Substitutions in a nanobody directed at a DUF6630 domain

A binder at this site has to cover a surface where aspartates and glutamates lie among hydrophobic side chains and exposed backbone. Burying the hydrophobic parts also takes water from their polar neighbours, which then need new partners. The target is a DUF6630 domain-containing protein from Nocardiaceae, possibly one domain of it, and the binder is a 123-residue nanobody. All structures and binding outcomes here are model predictions, and none has been measured experimentally.

Target sequence: MPDTQQITQALSEIVELIAPGSKPSQARLAEEIASRGIADTWAPSSALLRALYPDGPDIRAAGGLYEAGIANCDCNDTPGMIRDSLIELPACPAALNWDWLNEFDEFDESNDRWDPEELENFLWPLAARCRELGSALIILDTGSDGYGIGFVSADHIDRIVELAQIANCDLSVVHPGVETFLV

Starting nanobody: QVQLQESGGGLVQAGGSLRLTCALSERTDLINSLGWFRQPPGKEREFVASLKVENGVTHYTDSVKGRFTISRDNAENTLYLQMNSLKTEDTAVYYCAADVSLLRSSRGEYDYWGQGTQVTVSS

Predicted complex (target, then binder):
């Protein structure tokens, strides 16, 4: 079983893979671990969210640098709302095309017909498009009504899966799905 | 269509151990999350433990942490719940569940459910 030092090191490496070179993200991770520990079953996931999505005045005090490595989305966010959060991330692939969203009948953000249980119908095609660009879509479950979503180099997929297991952190790689999941 | 079948329930004395088994259908590659839930007498069904298929990440409700262990075999066709140091409060019908979503609500609203197996812990 991994000890606290192994868990902490794995979380730090996850942060480095998602937000390479970000000293502020590493500092927030260390502060969260020091203040709250990692003993609670959701503590590793919460620490990653805090590290990669800072809330409060610092995210808005953008003296030229946006420092979020991951978007923080609500479980009811529509595909359009999720896209709007993702396009602000530095790791969002610049070539990523969003025109395929016009094929969702419920794409309008004001439309109350979007069913959050259909989230995978949005995530799977998105993940496939990310892979075409050498990127991978990642999802962070924090055990709450929200979740983290972001990007990592496709070269790091196996390492992300391994590190998540070491840390017991509910960070998943979204694999391009096949339509059979939806039957 | 994922099908789930629990076994291993029964009567056990407080302080004892019991191992629940859940057999899953051959379509386990469609599943991202596996879980155990329980329904105590006269109460709503509640979350016990979960496991992510890809990376093995586990979660436990506080009342069972350190006593219960969720696991699966390498073939991913069987889910287990090892229950140690059982208490009378653990008496419930236990259900295994499987979900295609990468995310879960705090209530664990899973897509597929087994029929349940009774666990009774006597004093």
């Amino acid at each position: 079983m991994p000890d606290t030092q192994q868990i902490t090191q794995a979380l730090s490496e996850i942060v480095e893979l998602i937000a390479p070179g970000s000293k502020p993200s590493q500092a927030r991770l260390a502060e969260e671990i020091a203040s709250r520990g990692i003993a609670d079953t959701w503590a590793p996931s919460s620490a990653l969210l805090r590290a990669l999505y800072p809330d409060g005045p610092d995210i808005r005090a953008a003296g030229g640098l946006y420092e979020a490595g991951i978007a923080n989305c609500d479980c009811n966010d529509t595909p359009g709302m999720i896209r709007d959060s993702l396009i602000e991330l530095p790791a969002c692939p610049a070539a990523l095309n969003w025109d395929w969203l016009n094929e969702f009948d419920e794409f309008d953000e004001s439309n109350d017909r979007w069913d959050p249980e259909e989230l995978e119908n949005f995530l799977w095609p998105l993940a496939a498009r990310c892979r075409e660009l050498g990127s991978a879509l990642i999802i962070l479950d924090t055990g709450s009504d929200g979740y983290g979503i972001g990007f990592v180099s496709a070269d790091h997929i196996d390492r992300i899966v391994e590190l998540a297991q070491i840390a017991n952190c509910d960070l998943s790689v979204v694999h391009p799905g096949v339509e059979t999941f939806l039957v | 269509q994922v099908q789930l079948q629990e076994s291993g329930g029964g009567l056990v004395q407080a302080g004892g151990s019991l191992r629940l088994t859940c057999a899953l259908s051959e379509r386990t590659d469609l599943i991202n999350s596996l879980g155990w839930f329980r329904q105590p007498p006269g109460k709503e069904r509640e979350f016990v433990a979960s496991l992510k298929v890809e990376n093995g990440v586990t979660h436990y409700t506080d009342s069972v942490k350190g006593r219960f262990t969720i696991s699966r075999d390498n073939a991913e066709n069987t889910l287990y719940l090892q229950m140690n140091s059982l208490k009378t409060e653990d008496t419930a019908v236990y259900y295994c569940a499987a979900d295609v979503s990468l995310l879960r609500s705090s209530r664990g609203e899973y897509d597929y459910w087994g029929q349940g197996t009774q666990v009774t812990v006597s004093s």

Numbering is sequential along each chain and follows no antibody scheme. The nanobody starts with CDR2 against the target's V161 to H175 stretch and its T41 and W42, while CDR3 meets target E120, I139, D141 and Y147. Each design is made from, and compared with, the best so far, called the template. Substitutions are always in the binder, and the residues they contact are the target's.

1. E54N/V57I alters CDR2, where E54 touches target V161 and hydrogen-bonds to H175, and V57 lies against target N168, C169 and D170. Computed binding goes down, and the starting sequence remains the template. N54 bonds to the V173 backbone but no longer reaches V161 or H175. I57 keeps the valine's partners, while binder N55 leaves target A164. The shorter side chain at 54, the larger one at 57, or both may be responsible.

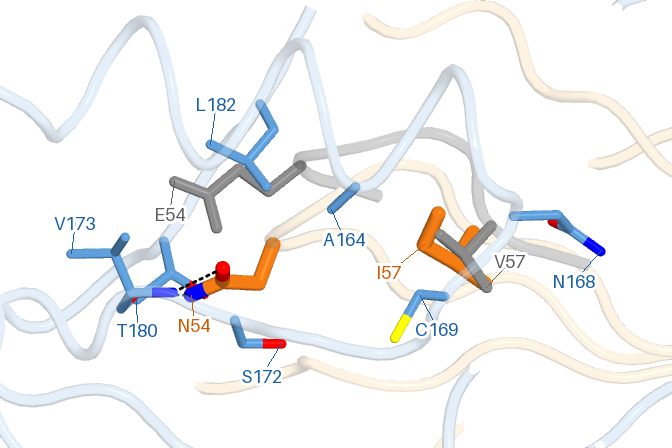
E54N/V57I near target A164, N168, C169, S172 and V173, with old side chains gray, new ones orange and target residues blue. In every panel, a dashed line is a polar contact in that particular model; only those that persist from model to model count as bonds in the text.

2. E54Q/S106N replaces the same glutamate, beside target V161 and H175, and a CDR3 serine that grazes target G143. This design is more likely to bind, by the model, and becomes the template. Q54 keeps both partners, adds contact with S172 and V173, and bonds to the V173 backbone. N106 reaches W42. Glutamine has glutamate's length but is neutral and can donate hydrogen bonds, which plausibly suits this site, though either substitution could supply the gain.

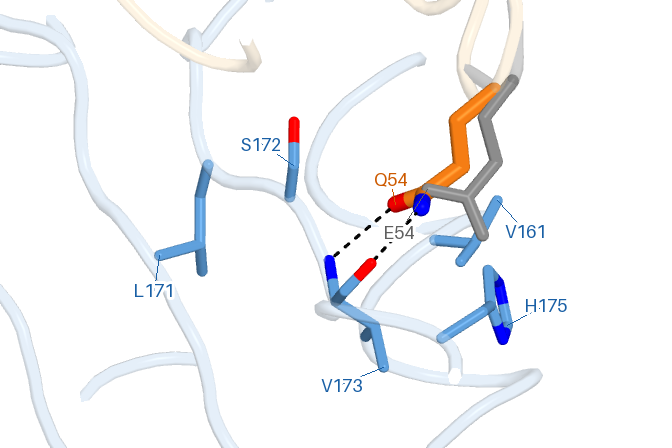
E54Q with target V161, L171, S172, V173 and H175.

3. D99T/L103I falls in CDR3. D99 has no stable target contact, and L103 sits among target I139, D141 and Y147. Computed binding goes up, and both substitutions are carried forward. I103 keeps those neighbours and adds L119, and binder V100 now meets target W124. Isoleucine's branching may fit this largely hydrophobic patch better. T99 still makes no steady contact, so any contribution is probably indirect, through loop shape or the removal of negative charge.

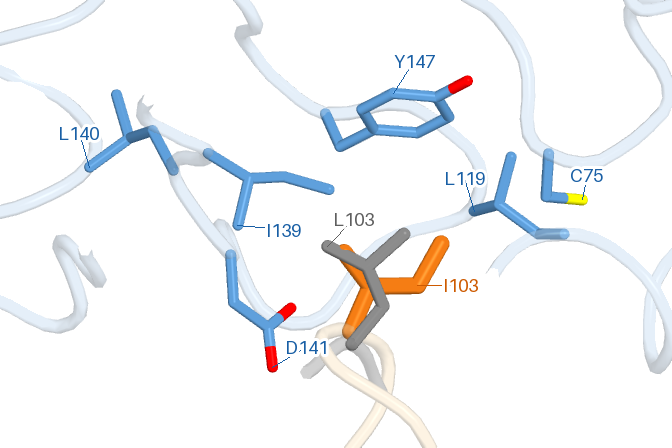
L103I with target C75, L119, I139, D141 and Y147.

4. L30R/K52R changes a CDR1 leucine touching target W124 and H175, and a CDR2 lysine that forms a salt bridge with target D170. The model finds the result more likely to bind, making it the new template. R30 retains only W124. R52 bridges both D141 and D170, and binder I103 trades target D141 for C75. Arginine's broad guanidinium group can span neighbouring carboxylates, an attractive explanation, although it is not tested alone.

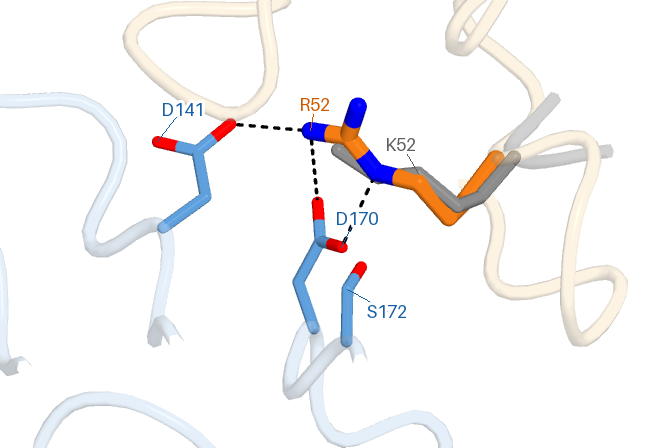
K52R with target D141, D170 and S172.

5. V57I/T58A enlarges the valine lying along target N168 to D170 and trims T58, whose backbone bonds to target N168. Computed binding falls, and the template stands. I57 additionally touches Q165, and the backbone of A58 bonds to T41 instead of N168. As in design 1, binder N55 loses target A164, suggesting that the extra methyl group displaces this part of CDR2.

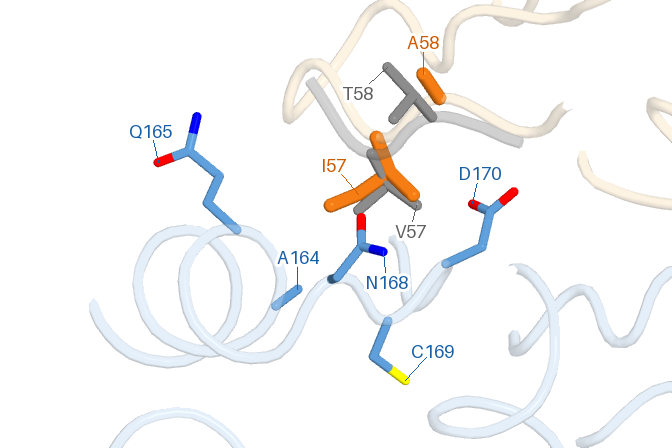
V57I/T58A with target A164, Q165, N168, C169 and D170.

6. Q54L/N55P replaces two CDR2 amides. Q54 bonds to target H175 and the V173 backbone, and N55 touches target V161 and A164 while bonding to the L171 backbone. By the model, the design is less likely to bind, and it is set aside. L54 touches only V161, and P55 meets V161, A164 and Q165. Neither side chain can form hydrogen bonds, and the added hydrophobicity apparently fails to repay their loss.

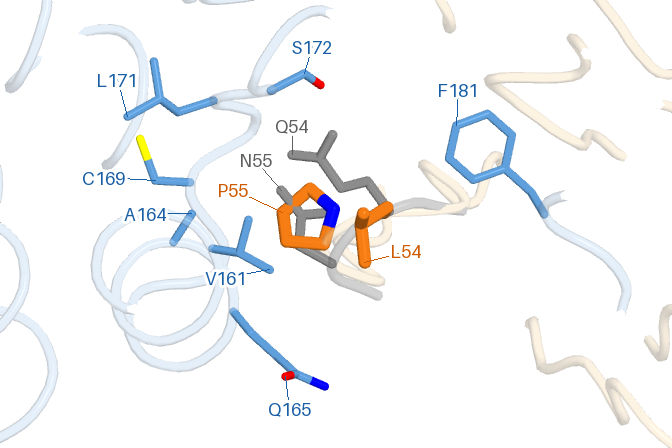
Q54L/N55P with target V161, A164, Q165, L171 and S172.

7. R52K/N106S restores two starting residues. In the template, R52 bridges target D141 and D170, and N106 rests against target W42 and bonds to the G143 backbone. Computed binding goes down, so R52 and N106 stay. K52 pairs with D170 alone, S106 only brushes W42 and G143, and binder R104 loses its hold on target C75 and D141. Both shorter residues give up polar contacts, and their shares of the loss cannot be separated.

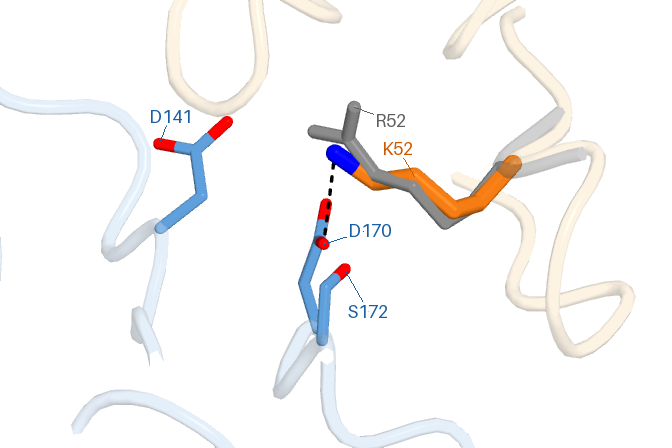
R52K with target D141, D170 and S172.

8. V57D/I103L alters the valine beside target N168 to D170 and the isoleucine touching target C75, L119, I139 and Y147. Computed binding drops steeply, and neither is kept. D57 puts a negative charge next to D170, and binder T58 and H59 lose their bonds to target N168 and the T41 backbone. L103 exchanges C75 and L119 for D141. Charge repulsion is the likelier main cause, since earlier templates accommodate L103.

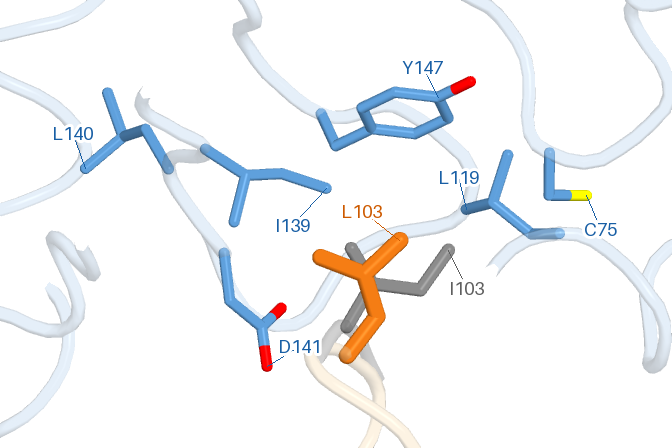
I103L with target C75, L119, I139, D141 and Y147.

9. R30Q/T58S changes the arginine against target W124 and the threonine whose backbone bonds to target N168. Computed binding is about the same, and the template is retained. Q30 only skims W124, while S58 preserves the bond, which needs no particular side chain. Neither the charge at 30 nor the methyl group at 58 appears essential.

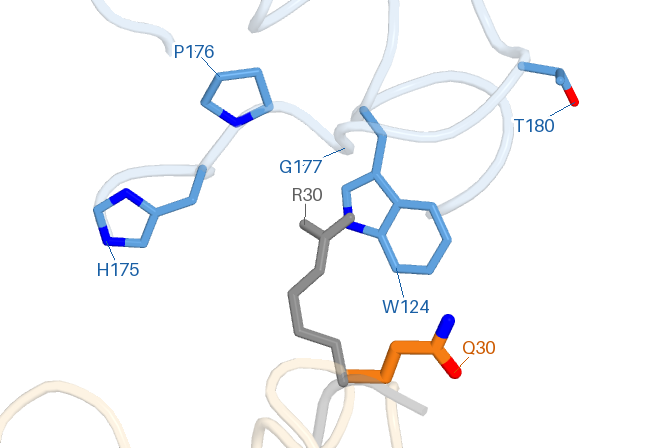
R30Q with target W124, H175, P176 and T180.

10. N55F/S105V removes the amide bonded to the target L171 backbone and a CDR3 serine that bonds to target D141 through both backbone and side chain. This design is far less likely to bind, by the model, and is dropped. F55 touches V161 and bonds through its backbone to Q165, but loses L171 and A164. Binder Q54 also loses its packing against target S172 and V173, and V105 keeps only the backbone bond. Lost polar partners and crowding by the phenyl ring could both contribute.

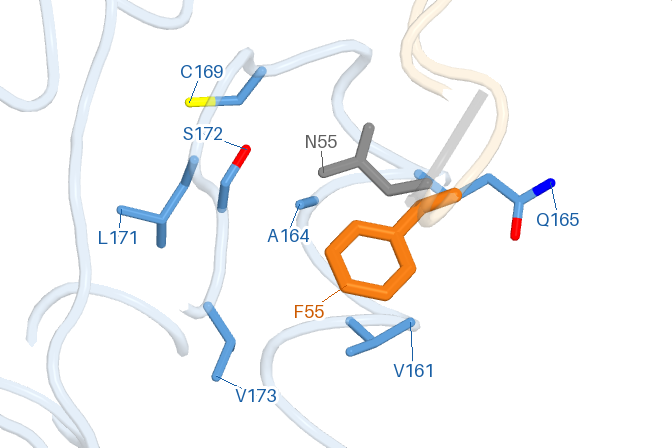
N55F with target V161, A164, Q165, L171, S172 and V173.

11. R30D/L102R replaces the arginine on target W124 and a CDR3 leucine that touches target E120, I139 and V174 and bonds to E120 through its backbone. Computed binding goes down, leaving the template unchanged. D30 has no lasting contact. R102 keeps the leucine's partners and adds a salt bridge to E120, but binder I103 loses target I139. The bridge may not repay placing a charge among hydrophobic residues, or the aspartate may be unwelcome near an acidic target.

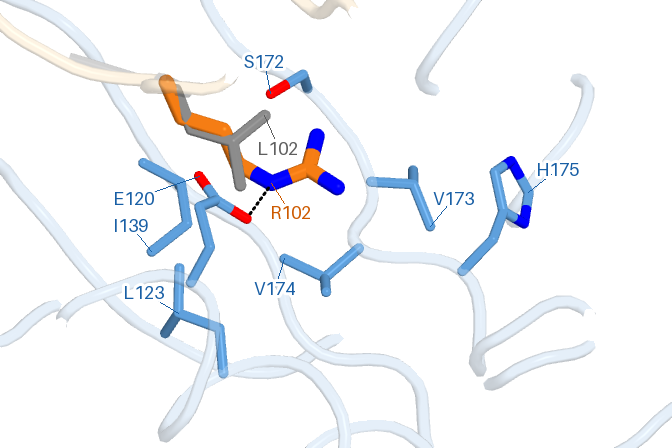
L102R with target E120, L123, I139 and V174.

12. V57D/V100R substitutes the valine beside target D170 and a CDR3 valine in faint contact with target E120. The model rates the design much less likely to bind, and it is not carried forward. R100 gains a salt bridge to E118, a hydrogen bond to N121 and contact with W124. D57 again faces D170, however, and the same bonds from binder T58 and H59 disappear. The resemblance to design 8 points to the aspartate, leaving the value of R100 unknown.

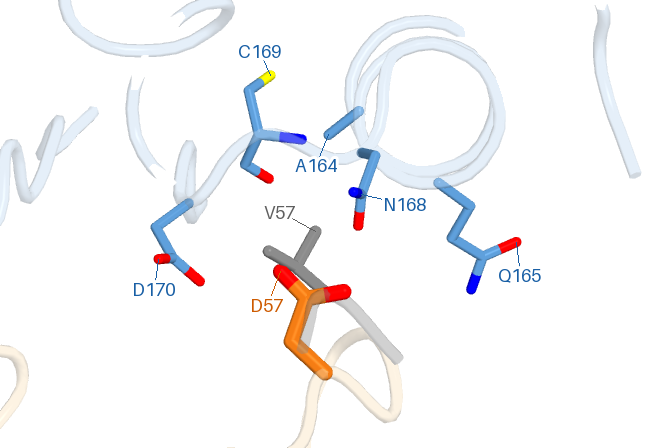
V57D with target Q165, N168, C169 and D170.

13. R30L/N55H changes the arginine touching target W124 and the asparagine that meets target V161, A164 and the L171 backbone. Computed binding holds roughly level, and the template stays. L30 touches W124 and F181. H55 lies against A164, Q165 and D170 and preserves the bond to L171. Proline and phenylalanine both lose that bond, which suggests that position 55 needs a hydrogen-bonding side chain more than asparagine specifically.

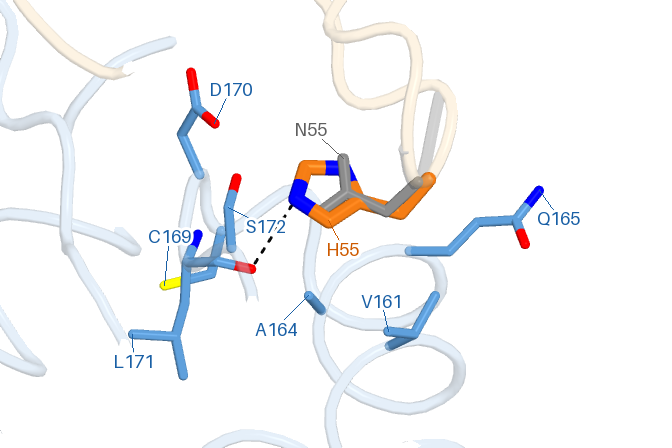
N55H with target V161, A164, Q165, D170 and L171.

14. R52S/R104S removes two arginines. R52 bridges target D141 and D170, while R104 in CDR3 bridges target D145, touches C75 and bonds through its backbone to D141. Computed binding goes down sharply, so both arginines remain. S52 only grazes D170, S104 only grazes D141, and binder T58 and H59 lose their bonds to target N168 and the T41 backbone. Serine lacks both reach and charge, probably leaving this aspartate cluster poorly compensated.

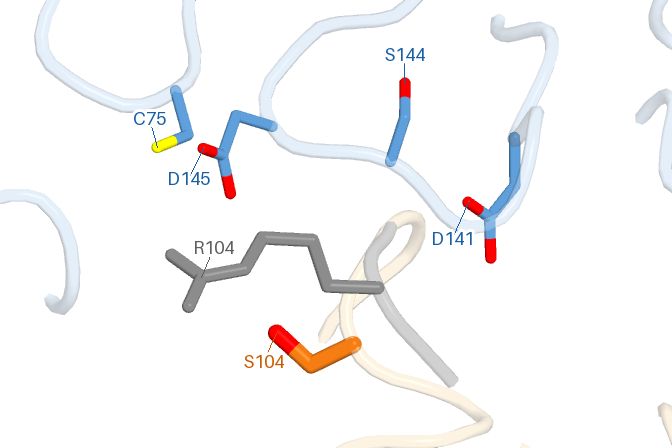
R104S with target C75, D141, S144 and D145.

15. R30L/V57I pairs substitutions at the arginine on target W124 and the valine along target N168 to D170. The design is less likely to bind, by the model, and the template is kept. L30 maintains the W124 contact and I57 adds Q165, but binder N55 once more leaves target A164. Because R30L is tolerated in design 13, and designs 1 and 5 also decline with I57, the isoleucine is the probable cause.

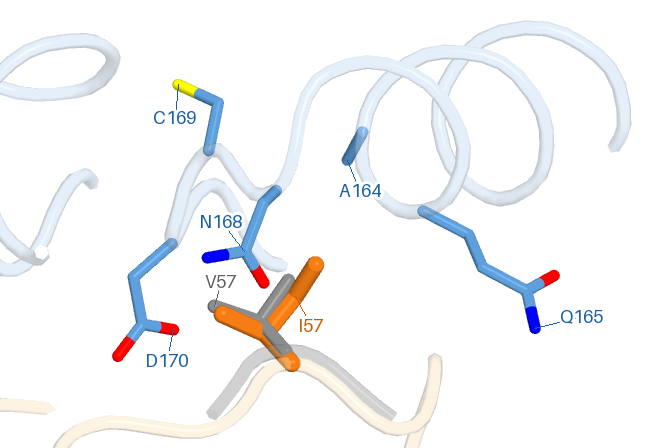
V57I with target A164, Q165, N168, C169 and D170.

16. T28V/T58Y alters a CDR1 threonine that brushes target T180 and the threonine whose backbone bonds to target N168. Computed binding shows little change, and neither substitution is adopted. V28 lightly touches L182. Y58 keeps the backbone bond and lays its side chain against T41 and N168. With serine also tolerated, side-chain size seems to matter little at position 58.

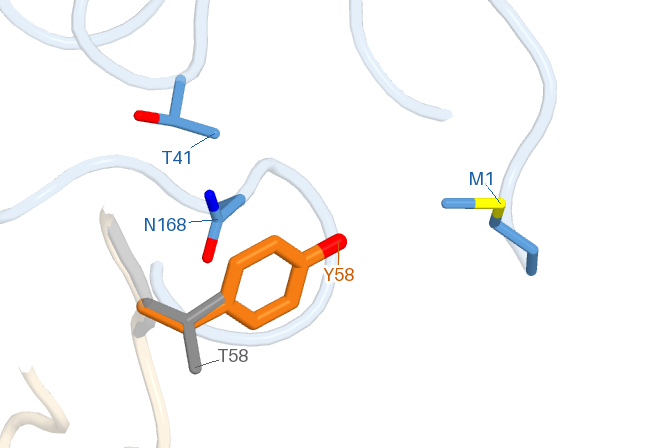
T58Y with target M1, T41 and N168.

17. R27K/N106R changes a CDR1 arginine in marginal contact with target V183 and the asparagine that meets target W42 and the G143 backbone. Computed binding decreases, and the template is unchanged. K27 has no steady partner. R106 leaves W42 and G143 for E117, binder S105 loses its backbone bond to target D141, and binder E109 comes near the like-charged target E117. The long arginine probably draws CDR3 out of position, since R27 has little contact to lose.

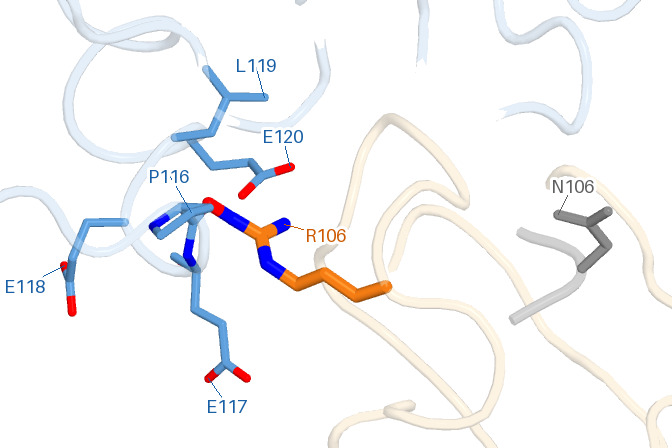
N106R with target P116, E117, E118, L119 and E120, the old binder overlaid on the new pose.

The best overall is design 4, which carries L30R/K52R/E54Q/D99T/L103I/S106N. Its computed binding is far above that of the starting nanobody, and the model is confident of its interface.

Final nanobody: QVQLQESGGGLVQAGGSLRLTCALSERTDRINSLGWFRQPPGKEREFVASLRVQNGVTHYTDSVKGRFTISRDNAENTLYLQMNSLKTEDTAVYYCAATVSLIRSNRGEYDYWGQGTQVTVSS

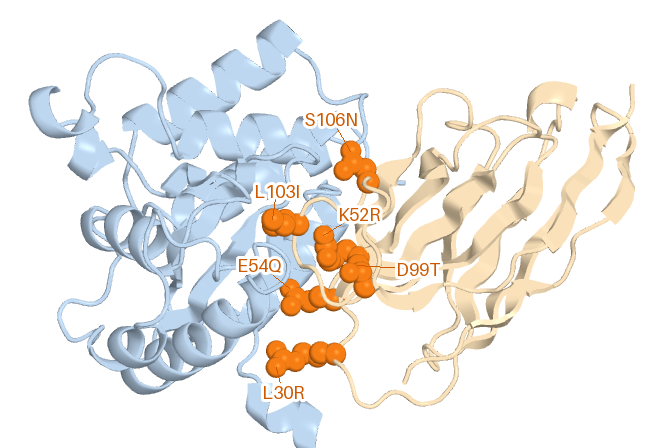
The final complex, with the target pale blue, the binder pale orange and side chains that differ from the start as orange spheres.

The predictions favor a binder whose CDR2 and CDR3 carry the interface, although paired substitutions make each positional preference an inference. Arginines at binder positions 52, 104 and 107 meet the target aspartates D141, D145 and D170. Neutral hydrogen-bonding side chains suit the polar groups nearby: glutamine at 54 for target V173 and H175, asparagine or histidine at 55 for L171, histidine at 59 for T41 and D170, serine at 105 for D141, and asparagine at 106 for G143. Binder L102 and I103 cover the hydrophobic patch around target I139, and valine is the preferred fit at 57. Positions 28, 30 and 58 appear more permissive.

The predictions argue most strongly against aspartate at 57, stripping the arginines from 52 and 104, and making 55 and 105 hydrophobic together. They also disfavor isoleucine at 57 and nonpolar residues at 54 and 55 together. Added positive charge is no general remedy on this acidic surface, since the designs with new arginines at 100, 102 or 106 all have lower computed binding.